The surface that this binder covered is made mostly of helices, with short stretches of loop beside them, and it mixes nonpolar, polar and charged side chains. It belongs to a winged helix-turn-helix transcriptional regulator from Amphibacillus.

Target sequence: MTQLFDEQTIEKTIRLFKMLSDKTRLSIMLLIKEQEMNVSEISRALNMEQSAISHQLSALRSERLVKSRREKRSVFYSPNDQHVYDILTQVIDHALEDDCNHTYPSTKSH

The starting binder was a nanobody (VHH) of 114 residues: DVQLQESGGGLVQAGGSLRLSCAASGSITSLRILGWWRQAPGKEREFVARIILNYIELLADSVKGRFTISIDSAENTLALQMNRLKPEDTAVYYCFAKSKRDYWGQGTQVTVSS

In silico complex, binder last:
């Protein structure tokens, strides 16, 4: 039996990209990739209210894109999905390439 | 490929200031991560500061409040302002950039005497 299309995998993939299509969530993920951080530290780094950051962290955690651990009275967040982070970094690297309309070479024989 | 060249290192007394600069051969604002690492004699190279997407600044705990990282897009340089320097800041400081691959500068010596 050949299954050419897996609807559940497609839906999960779409949901992942929708989660990544937000500036605040993207910024949080990039920030905590470099070091584990709590809500206060993320809020200060992004110059945003802690309640807004906490809301976005809750969404990211429920999609298993970040993980958390408690230390005393603080909760620290870190990456939870290396494959997603690898994809994210590749997309960002592509977006940062020189925008002279030649992000990959078009070669003619000389 | 990106070539990175540091300048601004030298000898300074404890409590003093230095400003490091890093010139890049390509547009510095097109690099995903720009930063500074340092290596003291007999120690591993360690993170000092970085800017992600020209937007998110991170500094190592040991330098927070004393060091500032910035980009001068007009001069196409990355800077590290180092204030209230301590002998433990003595190290070779390396400019670092990342896009598709990692790029490192040659390093510049910073020596802080008491």
């Amino acid at each position: 039996m050949t299954q050419l299309f897996d609807e559940q995998t497609i839906e999960k993939t779409i949901r992942l990209f929708k989660m990544l299509s937000d500036k605040t969530r993207l910024s949080i993920m990039l920030l905590i990739k470099e070091q584990e951080m709590n809500v206060s530290e993320i809020s200060r780094a992004l110059n945003m209210e802690q309640s807004a950051i906490s809301h976005q962290l809750s969404a990211l955690r429920s999609e298993r894109l970040v993980k958390s651990r408690r230390e005393k009275r603080s909760v620290f967040y870190s990456p939870n999905d290396q494959h997603v982070y690898d994809i994210l970094t590749q997309v960002i690297d592509h977006a940062l390439e020189d925008d002279c309309n030649h992000t990959y070479p078009s070669t003619k024989s000389h | 490929d990106v070539q990175l060249q540091e300048s601004g290192g030298g000898l300074v007394q404890a409590g003093g200031s230095l400003r490091l600069s890093c010139a890049a051969s390509g547009s510095i604002t097109s690099l995903r991560i720009l930063g500074w690492w340092r290596q003291a004699p007999g120690k591993e190279r360690e993170f000092v500061a970085r800017i992600i997407l020209n937007y998110i600044e991170l500094l190592a705990d040991s330098v927070k409040g004393r060091f500032t990282i910035s980009i001068d897009s007009a001069e196409n340089t990355l800077a590290l302002q180092m204030n209230r320097l301590k002998p433990e800041d003595t190290a070779v400081y390396y400019c670092f950039a990342k896009s598709k691959r990692d790029y490192w500068g040659q390093g510049t010596q910073v020596t802080v005497s008491s």

All structures and outcomes here were computed, and none came from an assay. Residues are numbered sequentially along each chain, without an antibody scheme. Each step made one change to the parent, meaning the best design up to that point. The starting nanobody had no reliable predicted position on the target.

With L53->F, in the binder's CDR2 loop, predicted affinity fell. An aromatic ring replaced a smaller, branched side chain, but neither version could be placed with confidence, so no contact could be blamed.

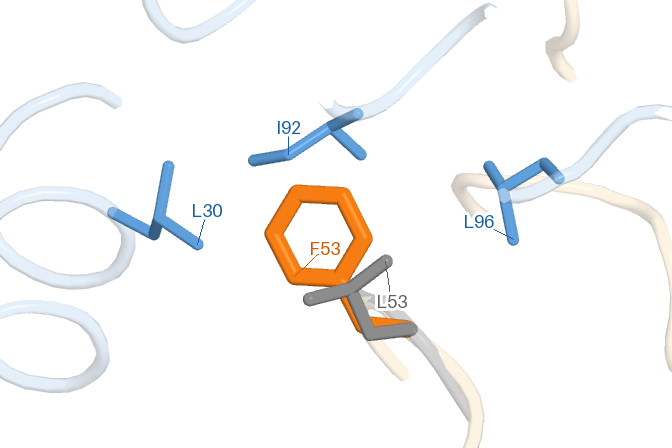
Binder change L53->F near target L30, I92 and L96, with the old side chain gray, the new one orange and target residues blue. In every panel, a dashed line is a polar contact in that particular model; only those that persist from model to model count as bonds in the text.

I56->E, also in CDR2, weakened predicted binding. It put a negative charge where there had been only hydrocarbon, and the pose stayed uncertain.

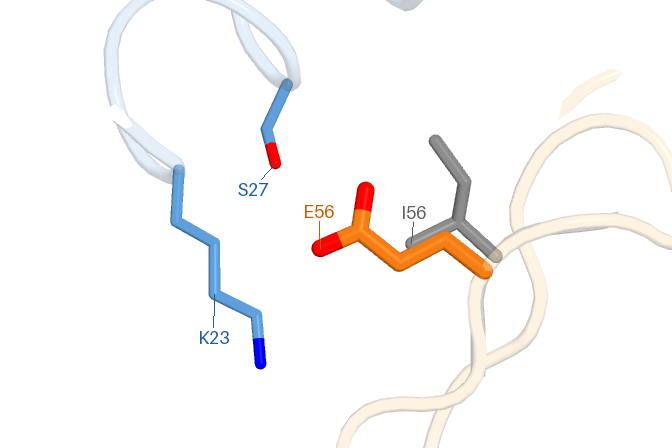
I56->E near target K23 and S27, with the old binder laid onto the new pose.

Next came the binder carrying L53->V, which was predicted to underperform the parent. A smaller side chain thus failed to improve on leucine, as a larger one had, again without a dependable structure to say why.

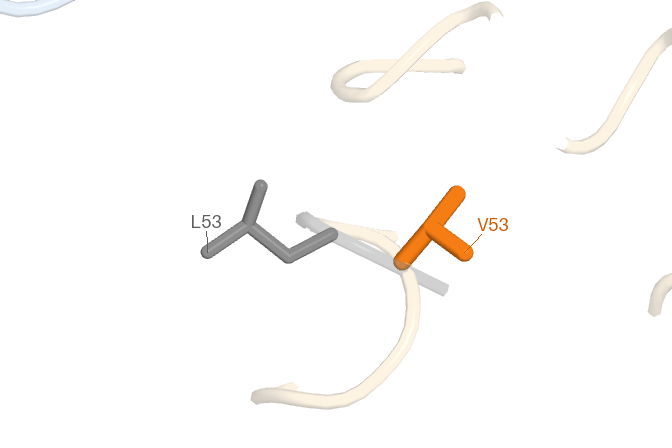
L53->V, with the old binder laid onto the new pose and no target residue close enough to draw.

As far as computed binding went, R32->N in CDR1 was detrimental. A long, positive side chain became a short, neutral amide, and the binder's placement remained unresolved.

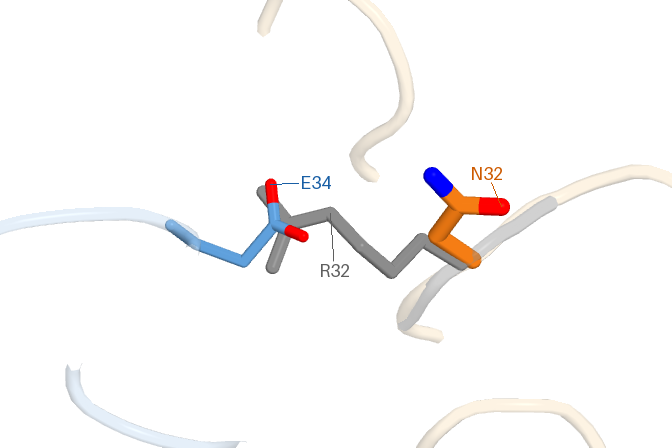
R32->N near target E34, with the old binder laid onto the new pose.

The binder with I33->R underperformed the parent in the prediction. Adding a positive charge to CDR1 settled the pose no better than removing one had.

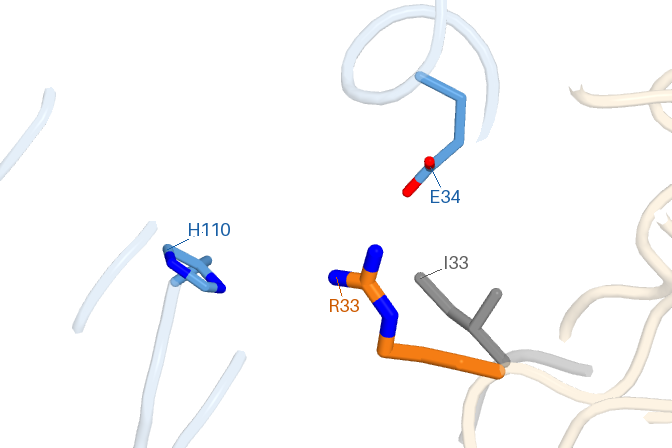
I33->R near target E34 and H110.

When the binder carried L59->N, its expected affinity dropped. This CDR2 change added polarity at a similar size, but there were no trustworthy contacts to interpret.

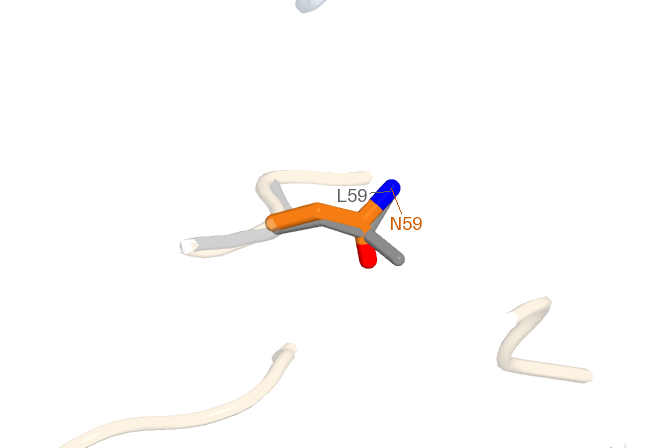
L59->N, with the old binder laid onto the new pose and no target residue within drawing range.

I56->H weakened modelled binding. Histidine, like glutamate, is more polar than isoleucine, which suggested a preference for a nonpolar residue here, although the pose was still too doubtful to confirm it.

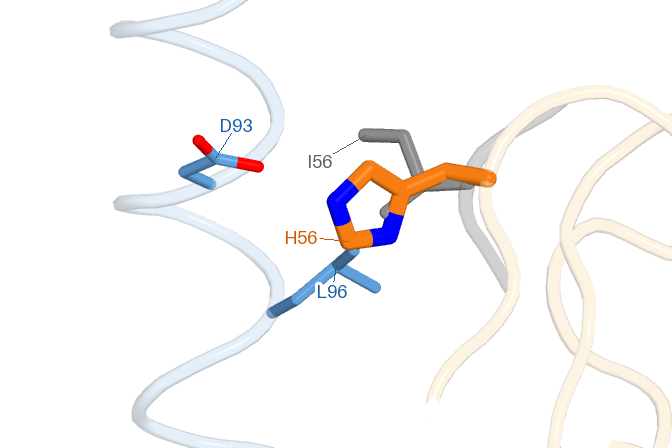
I56->H near target D93 and L96, with the old binder laid onto the new pose.

The following step tried I52->M in CDR2, which fell short of the parent in predicted binding. Methionine kept the nonpolar character while adding flexibility, and no clear pose emerged. The starting design was still the parent.

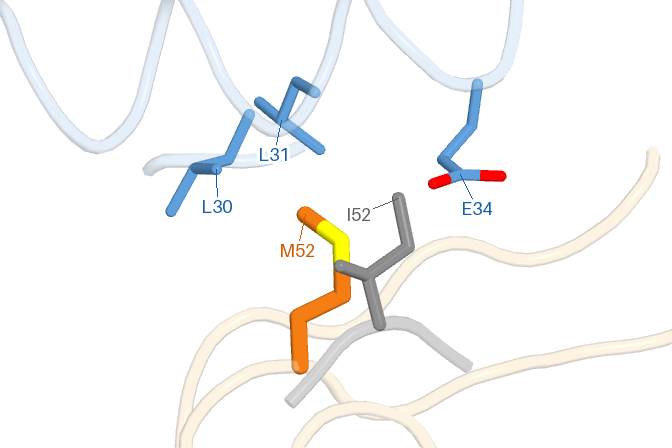
I52->M near target L30, L31 and E34.

For predicted binding, R50->K in CDR2 was beneficial. The binder now took a confident pose, in which K50 lay against target E34 and formed a salt bridge with it. Arginine and lysine are both positive, so the difference probably lay in shape: lysine's compact amine may have met the carboxylate more easily than arginine's broad guanidinium group. This design became the parent.

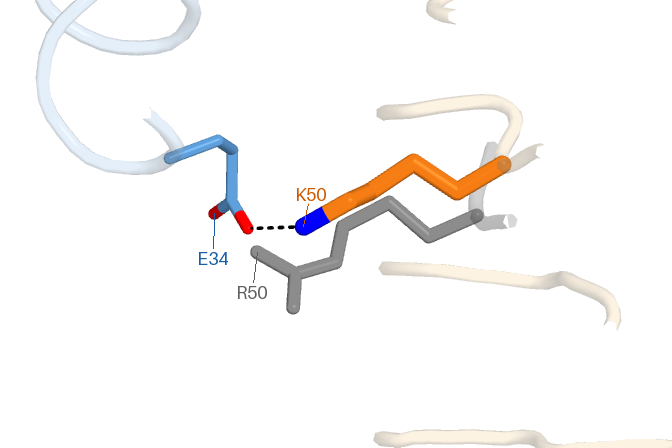
R50->K near target E34.

The binder with S30->K in CDR1 was predicted to outbind the parent. Serine had only grazed target L96, while lysine made light contact with both L96 and D98. Elsewhere, binder K64 no longer sat close to the similarly charged target R44. A positive charge reaching toward D98 plausibly helped, though such faint contacts explained little. The change was kept.

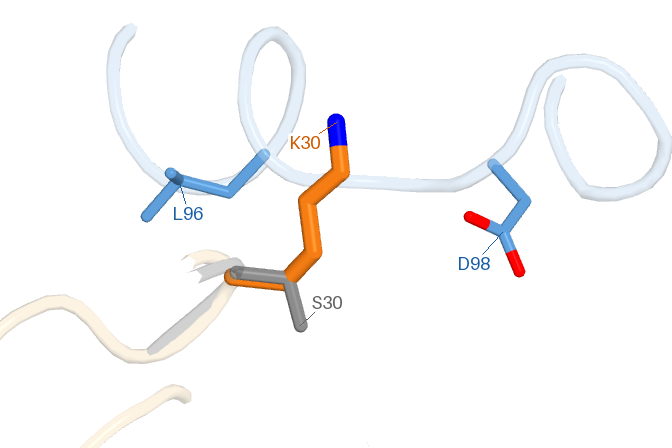
S30->K near target L96 and D98.

Once the binder carried R32->G, its computed affinity fell. Arginine had rested on target I92 and formed a salt bridge with D93, despite lying near the positive K33. Glycine, which has no side chain, merely brushed target L96. Binder L58 also lost its packing against target E34, and binder K64 returned to the vicinity of target R44. The arginine's contacts apparently outweighed any repulsion from K33, and the parent stood.

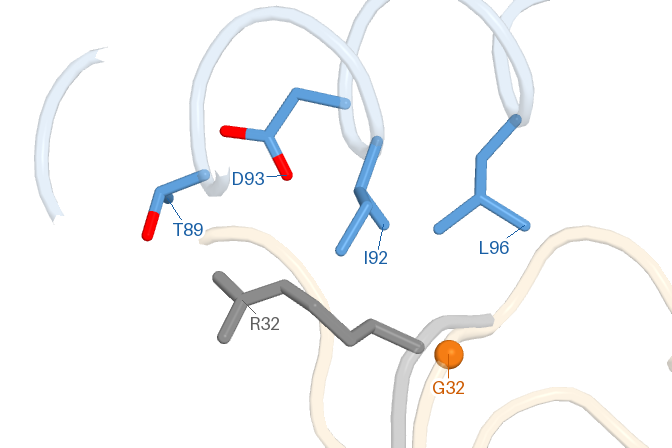
R32->G near target T89, I92, D93 and L96.

I56->M strengthened predicted binding. Isoleucine had packed against target S27 and L46. Methionine kept both and added L30 and L31, while binder I52 also gained contact with L31. A longer, unbranched nonpolar chain seemed to fit this leucine patch better, consistent with the poor showing of glutamate and histidine at the same position. M56 was carried forward.

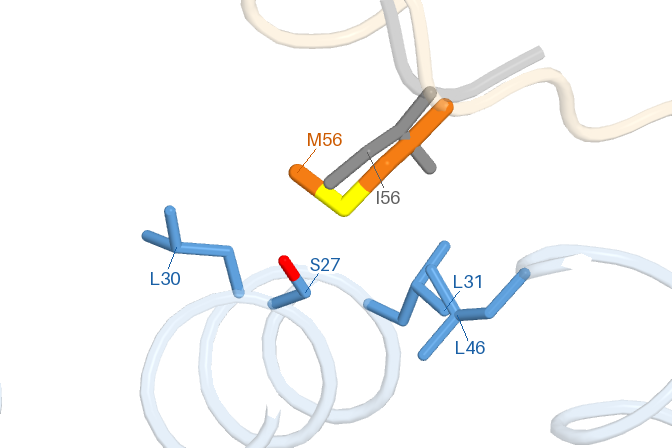
I56->M near target S27, L30, L31 and L46.

Then came the reversion K50->R, which was predicted to underperform the parent by a wide margin. Arginine still lay against target E34, but the salt bridge was gone. This supported the idea that an opposite charge nearby is not enough unless its geometry allows pairing. K50 stayed.

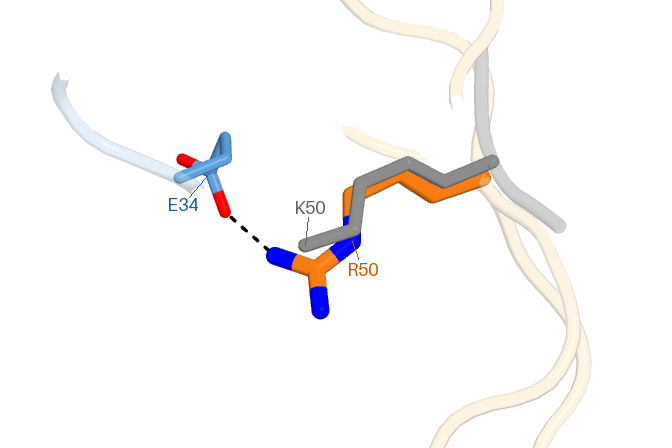
K50->R near target E34.

In terms of modelled binding, K100->R in CDR3 was beneficial. Lysine had packed against target D93 and formed a salt bridge with E97. Arginine preserved both and added a hydrogen bond to target Q90, probably because its guanidinium can donate hydrogen bonds in several directions. The same swap that hurt at position 50 therefore helped here, and it joined the parent.

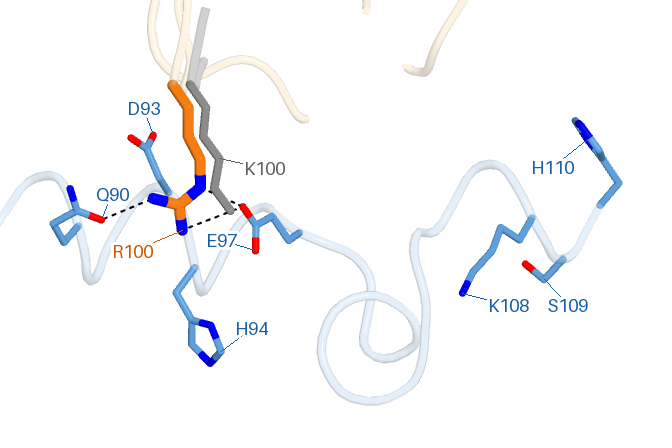
K100->R with nearby target residues, including Q90, D93, H94 and E97.

The binder with K50->Y was predicted to bind less well than the parent. Tyrosine kept the packing on target E34 but had no charge for the salt bridge. Other contacts shifted too: binder I33 gained packing on E34, I52 lost it, and L58 came away from target L31. Binder K64 formed a salt bridge with target E41, though binder D61 brought a like charge near that same residue. These gains evidently did not make up for the losses, and the change was dropped.

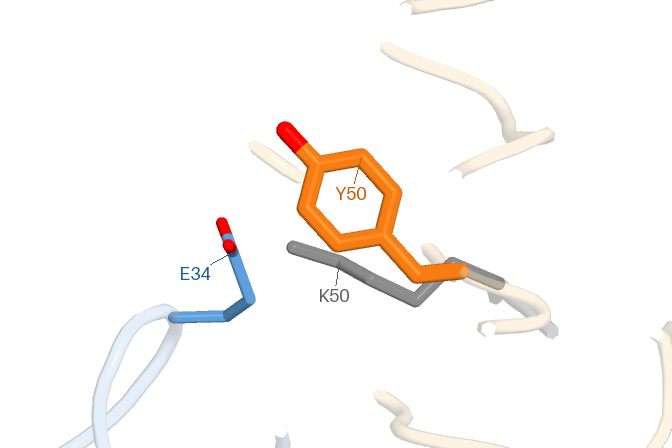
K50->Y near target E34.

With Y55->R in CDR2, predicted affinity fell sharply. Tyrosine had lain against target K23 and hydrogen-bonded to S27, whereas arginine only skimmed A45 and L46. The interface rearranged, with binder K50, I52 and L53 losing their packing on target E34, L30 and I92, respectively. A new salt bridge from binder R32 to target E34, and new packing of binder M56 on target M37 and A45, did not compensate. Tyrosine probably helped hold the pose, at a spot where target K23 could repel a positive replacement. The parent kept Y55.

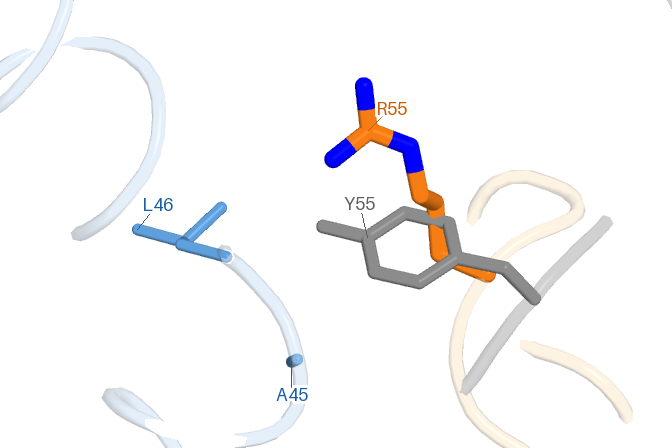
Y55->R near target A45 and L46, with the old binder laid onto the new pose.

I33->V weakened computed binding. Both side chains made only glancing contact with target E34, so the contacts did not explain the loss. Isoleucine was retained.

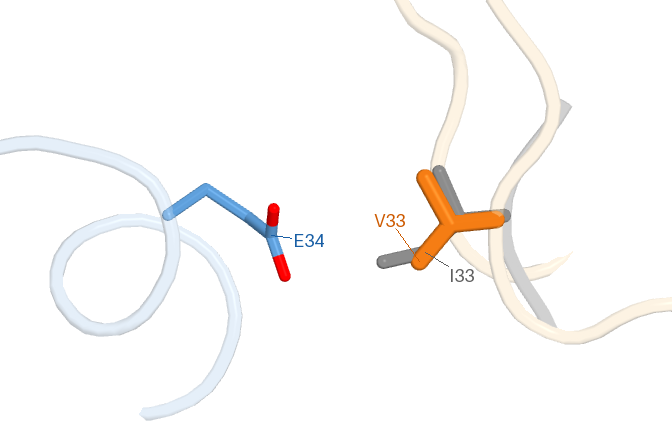
I33->V near target E34.

Another step gave the binder R32->D, which left it far behind the parent in predicted binding. Arginine had packed against target T89 and I92 and paired with D93, while sitting near K33. With aspartate, the binder could no longer be placed reliably. A short, negative side chain would be expected to forfeit that packing and face repulsion from D93, and the change was discarded.

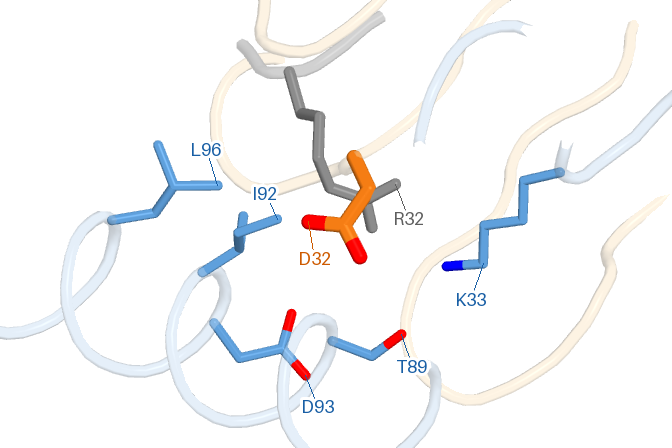
R32->D near target K33, T89, I92, D93 and L96.

The best design overall carried S30->K + R50->K + I56->M + K100->R. Its predicted binding was far better than that of the start, and its interface was modelled with confidence.

Final sequence: DVQLQESGGGLVQAGGSLRLSCAASGSITKLRILGWWRQAPGKEREFVAKIILNYMELLADSVKGRFTISIDSAENTLALQMNRLKPEDTAVYYCFAKSRRDYWGQGTQVTVSS

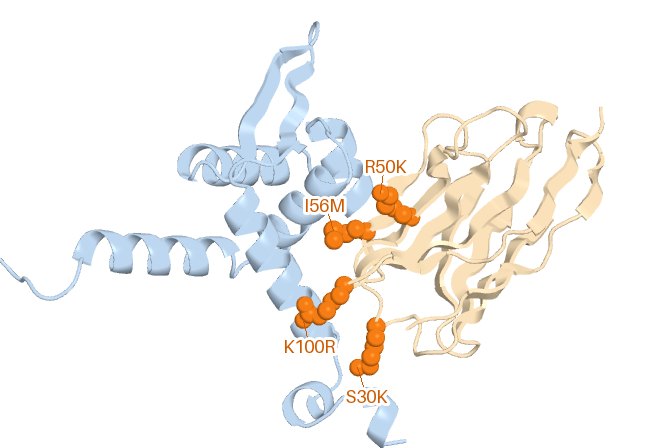
The whole final complex, with the target pale blue, the binder pale orange and side chains that differ from the start as orange spheres.

Against this target, the predictions favored nonpolar packing from CDR2. Binder I52, M56 and L58 covered the patch around target L30, L31, M37 and L46, with methionine the best residue tried at position 56. Binder L53 lay against target I92 and L96, and Y55 supplied a ring against target K23 and a hydrogen bond to S27.

They also favored positive side chains matched individually to the target's acidic residues: lysine at binder position 50 for E34, arginine at 32 for D93, arginine at 100 for E97 and the nearby Q90, and lysine at 30, which formed a salt bridge with D98 in the final model. They disfavored shortening R32 or reversing its charge, putting arginine or tyrosine at 50, arginine at 55, or glutamate or histidine at 56. Asparagine at 59 and even conservative changes at 33, 52 and 53 lowered predicted binding, so side-chain shape appeared to matter alongside charge and polarity.